Client: The target is a bacterial methionine–tRNA ligase, the enzyme that attaches methionine to its tRNA. The site spans several strands and neighboring loops, and the binder is a nanobody.

Target sequence: MSEAGKTEPVVPHPPTPPAAPAQAAQATIEDFQRLAFRVGIITAAADHPNADRLLVLTVDIGEGQPRQVVAGIRGSYEAASLVGKHVVVVANLKPAMLRGVESQGMVLAASDGTSLVLVSPEKPVPAGRPVK

Starting nanobody: QVQLVESGGGLVQAGGSLRLSCAASGFTVSSNQMRWYRQAPGKEREWVAAISGGSGRTYYADSVKGRFTISRDNAKNTVYLQMNSLKPEDTAVYYCNVHINPTKNKLINYWGQGTQVTVSA

Co-folded model of the target and the binder:
Amino acid sequence: MSEAGKTEPVVPHPPTPPAAPAQAAQATIEDFQRLAFRVGIITAAADHPNADRLLVLTVDIGEGQPRQVVAGIRGSYEAASLVGKHVVVVANLKPAMLRGVESQGMVLAASDGTSLVLVSPEKPVPAGRPVK
Amino acid sequence: QVQLVESGGGLVQAGGSLRLSCAASGFTVSSNQMRWYRQAPGKEREWVAAISGGSGRTYYADSVKGRFTISRDNAKNTVYLQMNSLKPEDTAVYYCNVHINPTKNKLINYWGQGTQVTVSA
């Protein structure tokens, strides 16, 4: 039973695979290639208006108009610290509503067990460049 | 200066209807996602409905789908929430909300003062 009395925000990462009785299927290269990964640069950020764990990001991915992206990293980052950071964005997800804020992509983050850490190119890369 | 002013709240019997308005100034409603939230006494604030900037695509919380309609009038720079088939559990203060990027690296969250909706059994 999930915690029905608390609507935990959806963190912006791939869904956790199902628990063991469903056999975990290996992904094909074609499955991977269905996702469009892009370098993004965070140009603005603010706290989510209705979720303690979420930030609202404005992310440049080279499209001429920035994207709004919701990310579950507020416990690990302050909004003000994010401007200028490079991130990896999954750019071809259907838009999603996250506690009332539309998200137009997903930024990748890794967990170190206690904090989330944004995934970023090791060296500077222009906004919008593909990630393969 | 960004402002949001909600109006149209009041007392209504269950099954009734109300239309809320959110008059916006200092920015253009058609260019920004506009949102309604509500908060009942002793409860956490919850999202109700949203309308996307540009396209005007609408979204609703499950608890209000089919009963509430969000819309906007771009000429009046105003967002509406038409609330039909009201239930006592819809009793709350209703807030209009927007995030605005008034300068390149600041995304600022704005709330109106709210309008009270009370639905009697």
């Amino acid at each position: 039973m999930s915690e029905a009395g608390k609507t935990e925000p959806v963190v912006p990462h791939p869904p956790t695979p199902p628990a063991a009785p469903a056999q975990a299927a290996q992904a094909t290269i074609e499955d991977f290639q269905r996702l469009a990964f892009r370098v993004g640069i965070i140009t603005a950020a603010a706290d989510h208006p209705n979720a303690d764990r979420l930030l609202v990001l404005t992310v440049d991915i080279g499209e001429g108009q920035p994207r709004q992206v919701v990310a579950g990293i507020r416990g690990s980052y302050e909004a003000a610290s994010l401007v200028g950071k490079h991130v990896v964005v999954v750019a071809n997800l259907k838009p999603a509503m996250l506690r009332g804020v539309e998200s137009q992509g997903m930024v990748l983050a890794a967990s170190d067990g206690t904090s989330l850490v944004l995934v970023s190119p090791e060296k500077p890369v222009p906004a919008g460049r593909p990630v393969k | 200066q960004v402002q949001l002013v909600e109006s149209g709240g009041g007392l209504v019997q269950a099954g009734g209807s109300l239309r809320l308005s959110c008059a916006a100034s200092g920015f253009t409603v058609s260019s920004n996602q506009m949102r309604w939230y509500r908060q009942a006494p002793g409860k956490e604030r919850e999202w109700v409905a949203a309308i996307s900037g540009g396209s005007g695509r609408t979204y609703y919380a499950d608890s209000v789908k089919g009963r509430f309609t969000i819309s906007r009038d771009n000429a009046k720079n105003t967002v509406y929430l038409q609330m039909n088939s009201l239930k006592p559990e819809d009793t709350a203060v209703y807030y209009c909300n927007v995030h605005i990027n008034p300068t390149k690296n600041k995304l600022i969250n704005y709330w109106g003062q709210g309008t009270q909706v009370t639905v009697s059994a």

How do they meet?

Consultant: All structures and binding effects here are computed, not measured. Numbering runs sequentially along each chain, without an antibody scheme. The binder's CDR3 lies against target A45, A46, P49 and V56, while CDR1, CDR2 and part of the framework meet the target stretch from M97 to E102. Each variant is compared with the parent sequence, meaning the best design so far.

Client: What does N101W do in CDR3?

Consultant: It comes out far behind in the prediction. Binder N101 only grazes target A44 and T58, and with tryptophan the nanobody cannot be placed reliably. The large ring may not fit there.

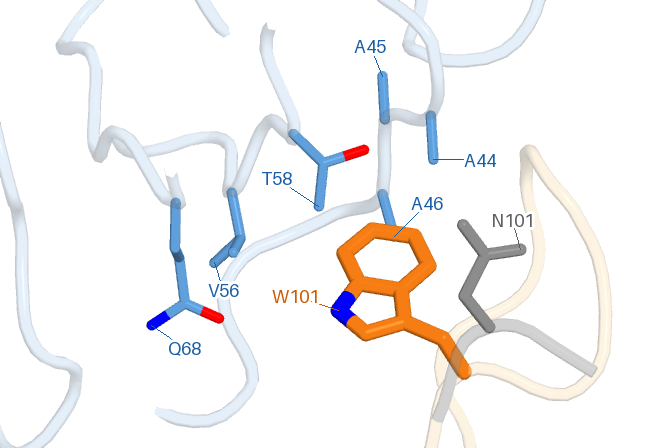
N101W near target A44, V56 and T58, with the old side chain gray, the new one orange and target residues blue. In every panel, a dashed line is a polar contact in that particular model; the text follows the consensus of the predictions, so the two can differ.

Client: And Y59R in CDR2, with N101F and N105K in CDR3?

Consultant: Together they are predicted to destabilize the complex, and the nanobody sits differently. Binder Y59 touches target M97 and hydrogen-bonds to target E102, whereas arginine pairs with target E78. The phenylalanine rests on target P49, V56 and V101, and position 105 trades target V83 for a backbone hydrogen bond to target Q68. No single substitution can be blamed.

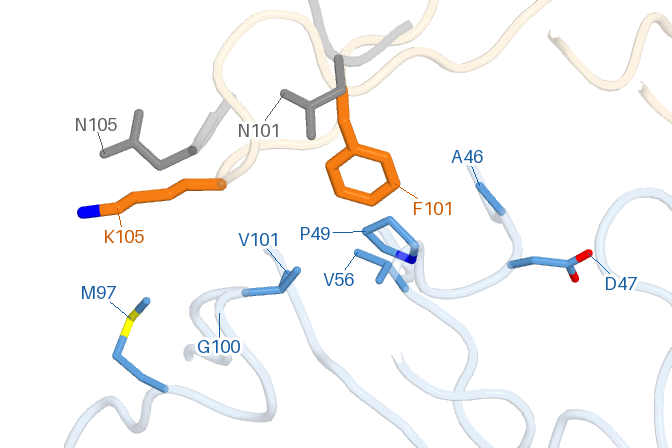
N105K and N101F, with the old binder laid onto the new pose, near target P49, V56 and V101.

Client: What about K106L, also in CDR3?

Consultant: This variant comes out behind in the prediction. Lysine and leucine both merely brush target A44, so the contacts do not explain it.

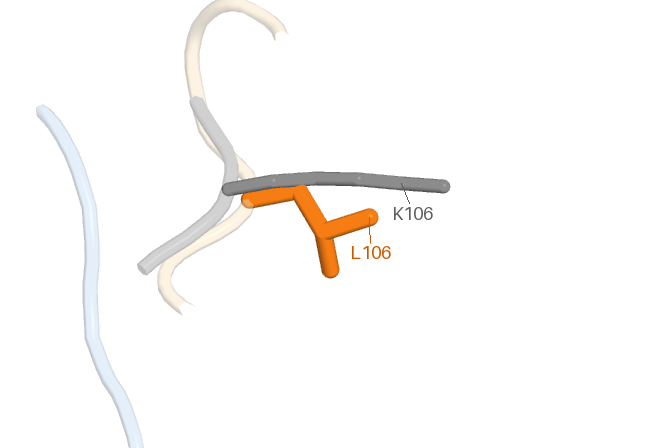
K106L, with no target residue close enough to be drawn.

Client: Suppose Q33E in CDR1 is paired with G53R in CDR2?

Consultant: The pair is predicted to stabilize the complex, and both enter the parent sequence. Glutamate keeps glutamine's hydrogen bond to the target E102 backbone and adds one to target Q68. Where glycine has no lasting contact, arginine reaches the backbone of target P66. Binder Y59 also gains packing against target E102. The added bonds may outweigh the repulsion between the two nearby glutamates.

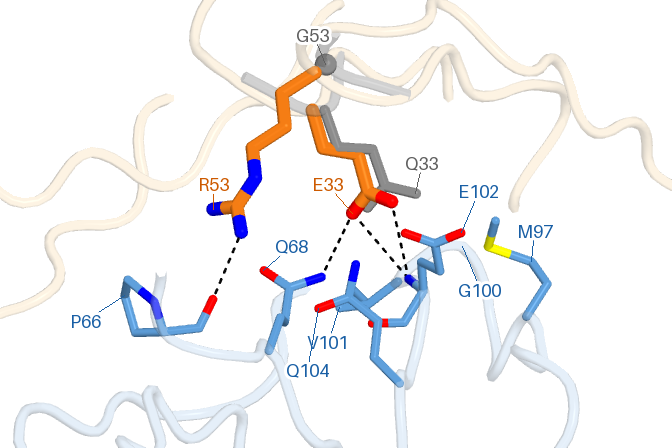
Q33E and G53R beside target P66, Q68 and E102.

Client: How does S52T in CDR2 fare?

Consultant: It comes out ahead in the prediction and is kept. Serine hardly reaches target E102, while threonine nestles against it, although binder E33 loses its own packing there. The extra methyl group plausibly fills a small gap.

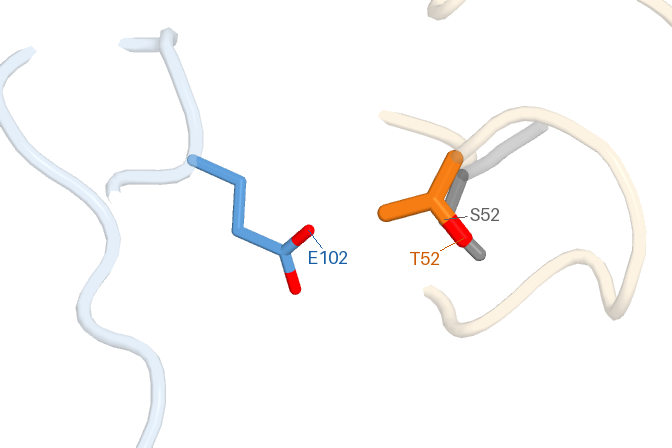
S52T beside target E102.

Client: What happens with R35G in CDR1?

Consultant: It is predicted to destabilize the complex greatly. Arginine hydrogen-bonds to the target G100 backbone and lies against target V101; glycine does neither. Binder Y37, R45 and R53 also lose hydrogen bonds, and new packing by binder E33 and H99 does not compensate. This suggests that the arginine helps seat the wider interface.

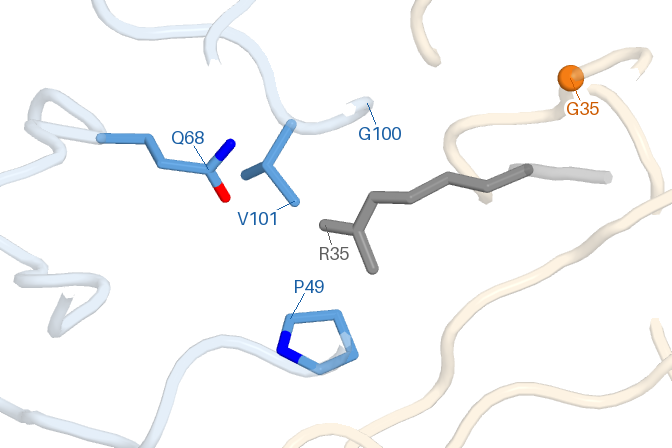
R35G near target G100 and V101.

Client: And reverting E33Q, along with R57P in CDR2?

Consultant: In the prediction, that comes out behind. Position 33 loses its hydrogen bonds to target Q68 and E102, and proline removes binder R57's salt bridge to target E102. Binder A50, T52 and R53 lose contacts too. Either substitution could be responsible, and proline may also constrain the loop.

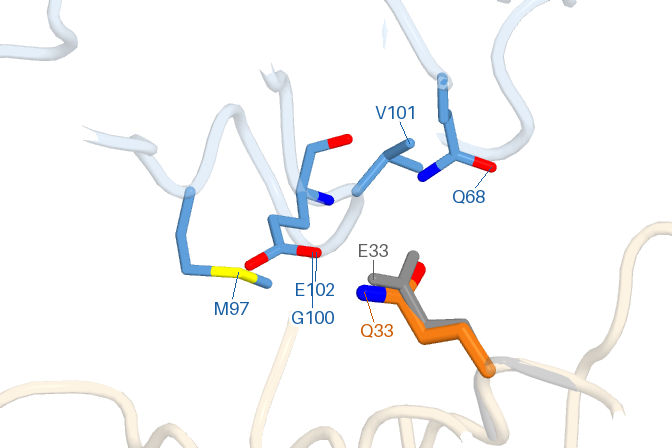
E33Q among target Q68, G100 and E102.

Client: What of R53W with Y59N, both in CDR2?

Consultant: A large destabilization of the complex is predicted. Tryptophan leans on target Q104 but gives up arginine's bond to the target P66 backbone. Asparagine still touches target M97, yet lacks tyrosine's packing and hydrogen bond with target E102, probably because it is shorter. Their costs cannot be separated.

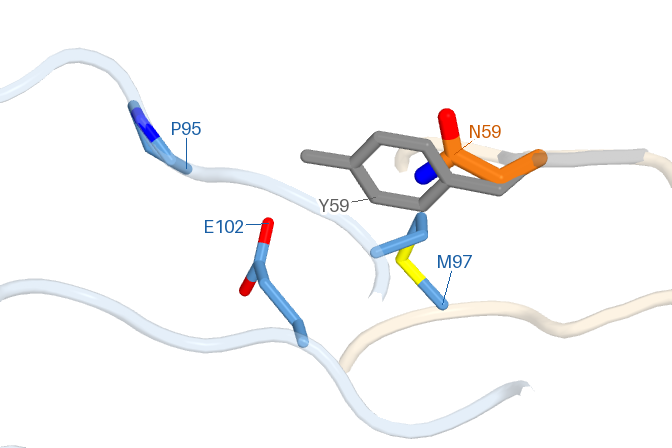
Y59N near target P95, M97 and E102.

Client: How about N32Y in CDR1, with N101Q and K106E in CDR3?

Consultant: This variant comes out ahead in the prediction and becomes the parent sequence. Position 32 has no consistent target contact before or after, and the other two only skim the surface around target A44. Elsewhere, binder N105 gains a hydrogen bond to the target T43 backbone and binder L107 gains packing on target T58, while binder A50, T52 and H99 lose some packing. The benefit may be indirect, and no one substitution can be credited.

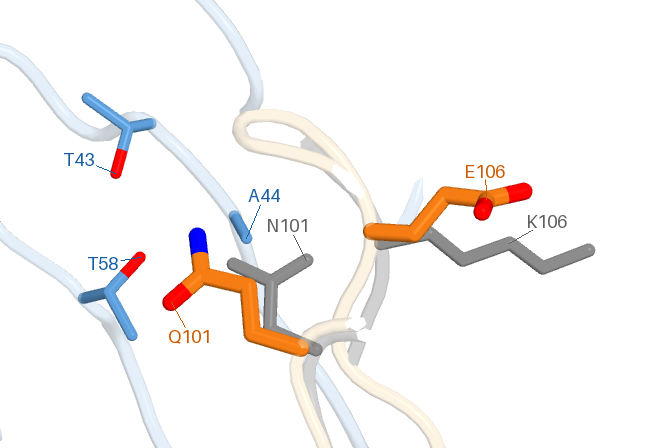
N101Q and K106E near target T43, A44 and T58.

Client: From there, what do E33Q, R57S and Q101S do?

Consultant: They come out far behind in the prediction. Glutamine bonds to the backbone of target G100 and E102 but loses the bond to target Q68. Serine 57 forfeits the salt bridge to target E102, binder Y59 lets go of that same residue, and binder R53 loses its hydrogen bond. Binder position 101 stays peripheral. A weakened polar network is a plausible cause.

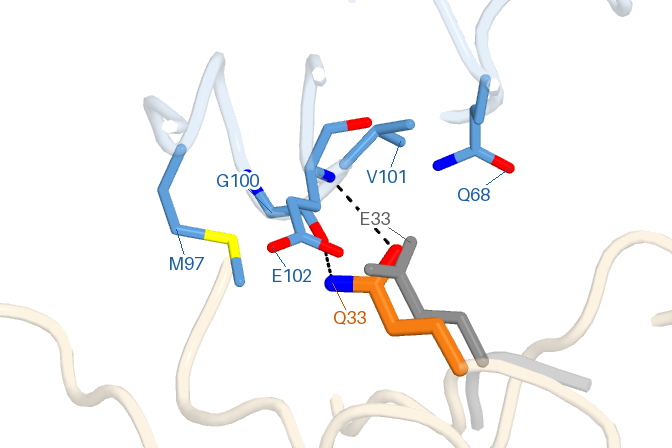
E33Q beside target Q68, G100 and E102.

Client: What about L107R and N109R in CDR3?

Consultant: These are predicted to destabilize the complex severely. Binder L107 sits on target A45, A46, V56 and T58, while binder N109 just brushes target P49. The variant has no dependable placement, but a charged side chain would presumably suit leucine's largely nonpolar patch poorly.

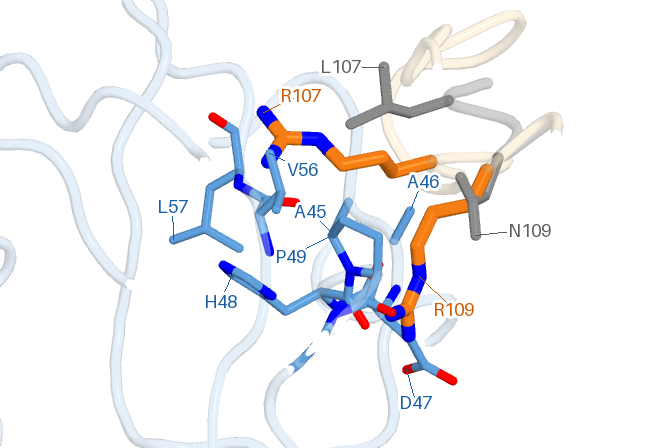
L107R and N109R, laid onto the parent's pose, near target A45, A46, P49 and V56.

Client: And R53S with L107P?

Consultant: That pair comes out far behind in the prediction, with no trustworthy arrangement to inspect. Serine is probably too short to replace arginine at target Q65 and P66. Proline lacks leucine's reach and may distort CDR3.

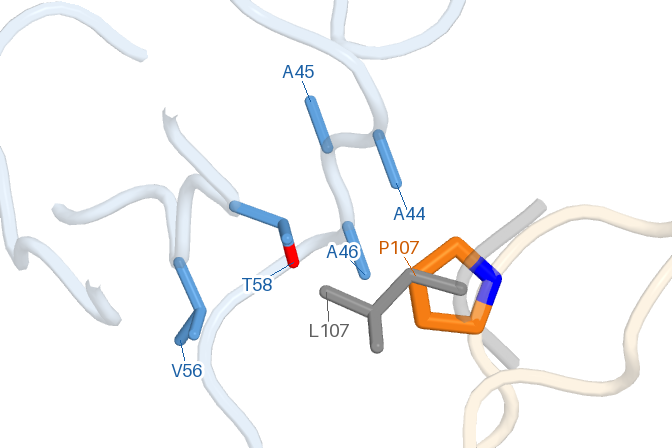
L107P near target A45, A46, V56 and T58.

Client: What does L107Y do alone?

Consultant: It is predicted to destabilize the complex greatly. Leucine's packing gives way to an uncertain placement, and here one substitution accounts for it. The patch seems to prefer a compact aliphatic group to a larger ring bearing a hydroxyl.

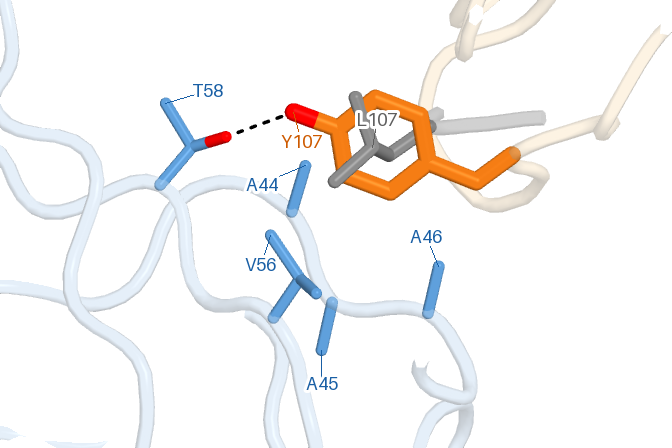
L107Y beside target A45, A46, V56 and T58.

Client: How does R57Q with L107G compare?

Consultant: It comes out far behind in the prediction, and its position on the target is unresolved. Glutamine cannot form a salt bridge with target E102, and glycine has no side chain to cover the nonpolar patch. Both losses may contribute.

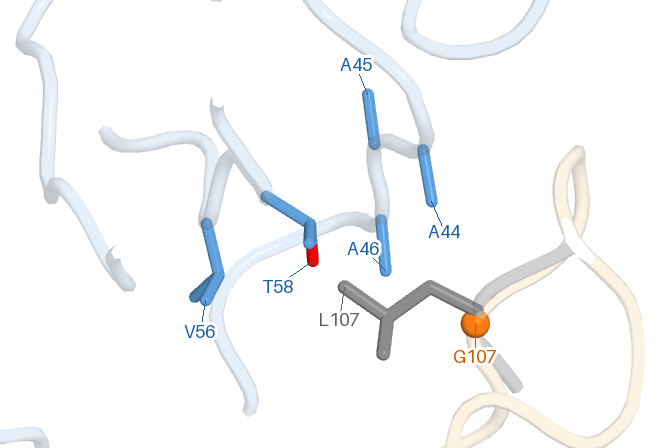
L107G near target A45, A46, V56 and T58.

Client: And H99F with K104T in CDR3?

Consultant: The variant comes out behind in the prediction. Phenylalanine keeps contact with target P49 and adds target A46 and V56, but cannot make histidine's hydrogen bond to the target D47 backbone. Position 104 only grazes target T43 and A44 either way. Binder R35 and A50 gain contacts, while binder R53, Y59 and N97 lose some. The extra packing may not repay the lost hydrogen bonds.

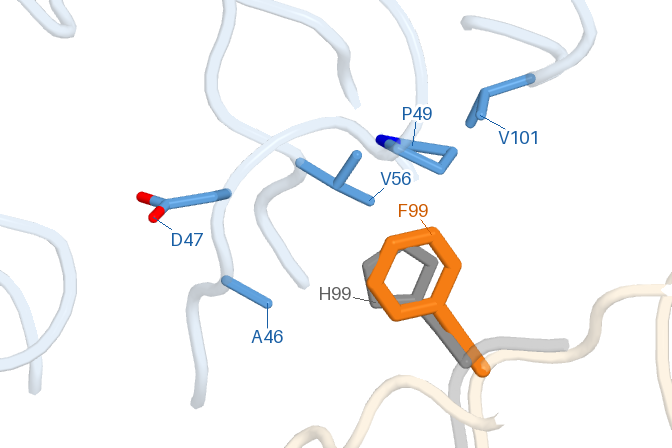
H99F among target A46, D47, P49 and V56.

Client: Which design is best overall?

Consultant: The one carrying N32Y, Q33E, S52T, G53R, N101Q and K106E. It comes out far ahead of the start in the prediction, with a confidently modelled interface.

Final sequence: QVQLVESGGGLVQAGGSLRLSCAASGFTVSSYEMRWYRQAPGKEREWVAAITRGSGRTYYADSVKGRFTISRDNAKNTVYLQMNSLKPEDTAVYYCNVHIQPTKNELINYWGQGTQVTVSA

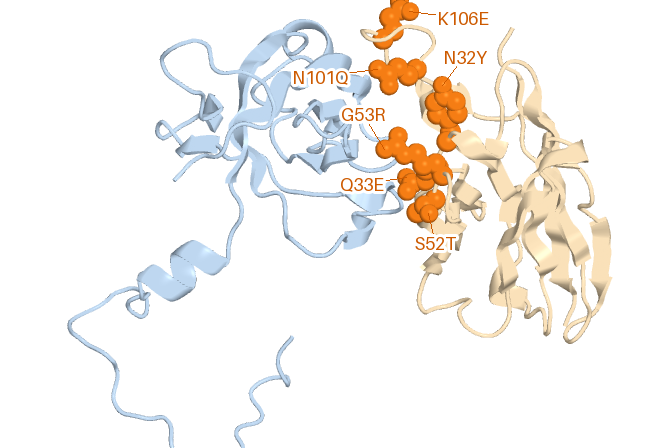
The whole final complex, with the target pale blue, the binder pale orange and side chains that differ from the start as orange spheres.

Client: So what does this target want from a binder?

Consultant: The predictions favor leucine at binder 107, covering target A45, A46, V56 and T58, and arginine at binder 35, bonding to the target G100 backbone. Single substitutions support both, as well as threonine over serine at binder 52.

On evidence from combined substitutions, they also favor binder E33, R57 and Y59 as a polar network around target E102, with binder R53 and H99 hydrogen-bonding to the target backbone. The binder's framework aromatics Y37, W47 and W111 supply packing, though no variant tests them.

Avoid tryptophan at binder 101, leucine at 106 and tyrosine at 107, and be wary of arginine, proline or glycine at 107. Variants that trade hydrogen bonds for aromatic bulk, or give up the salt bridge to target E102, also come out behind in the prediction.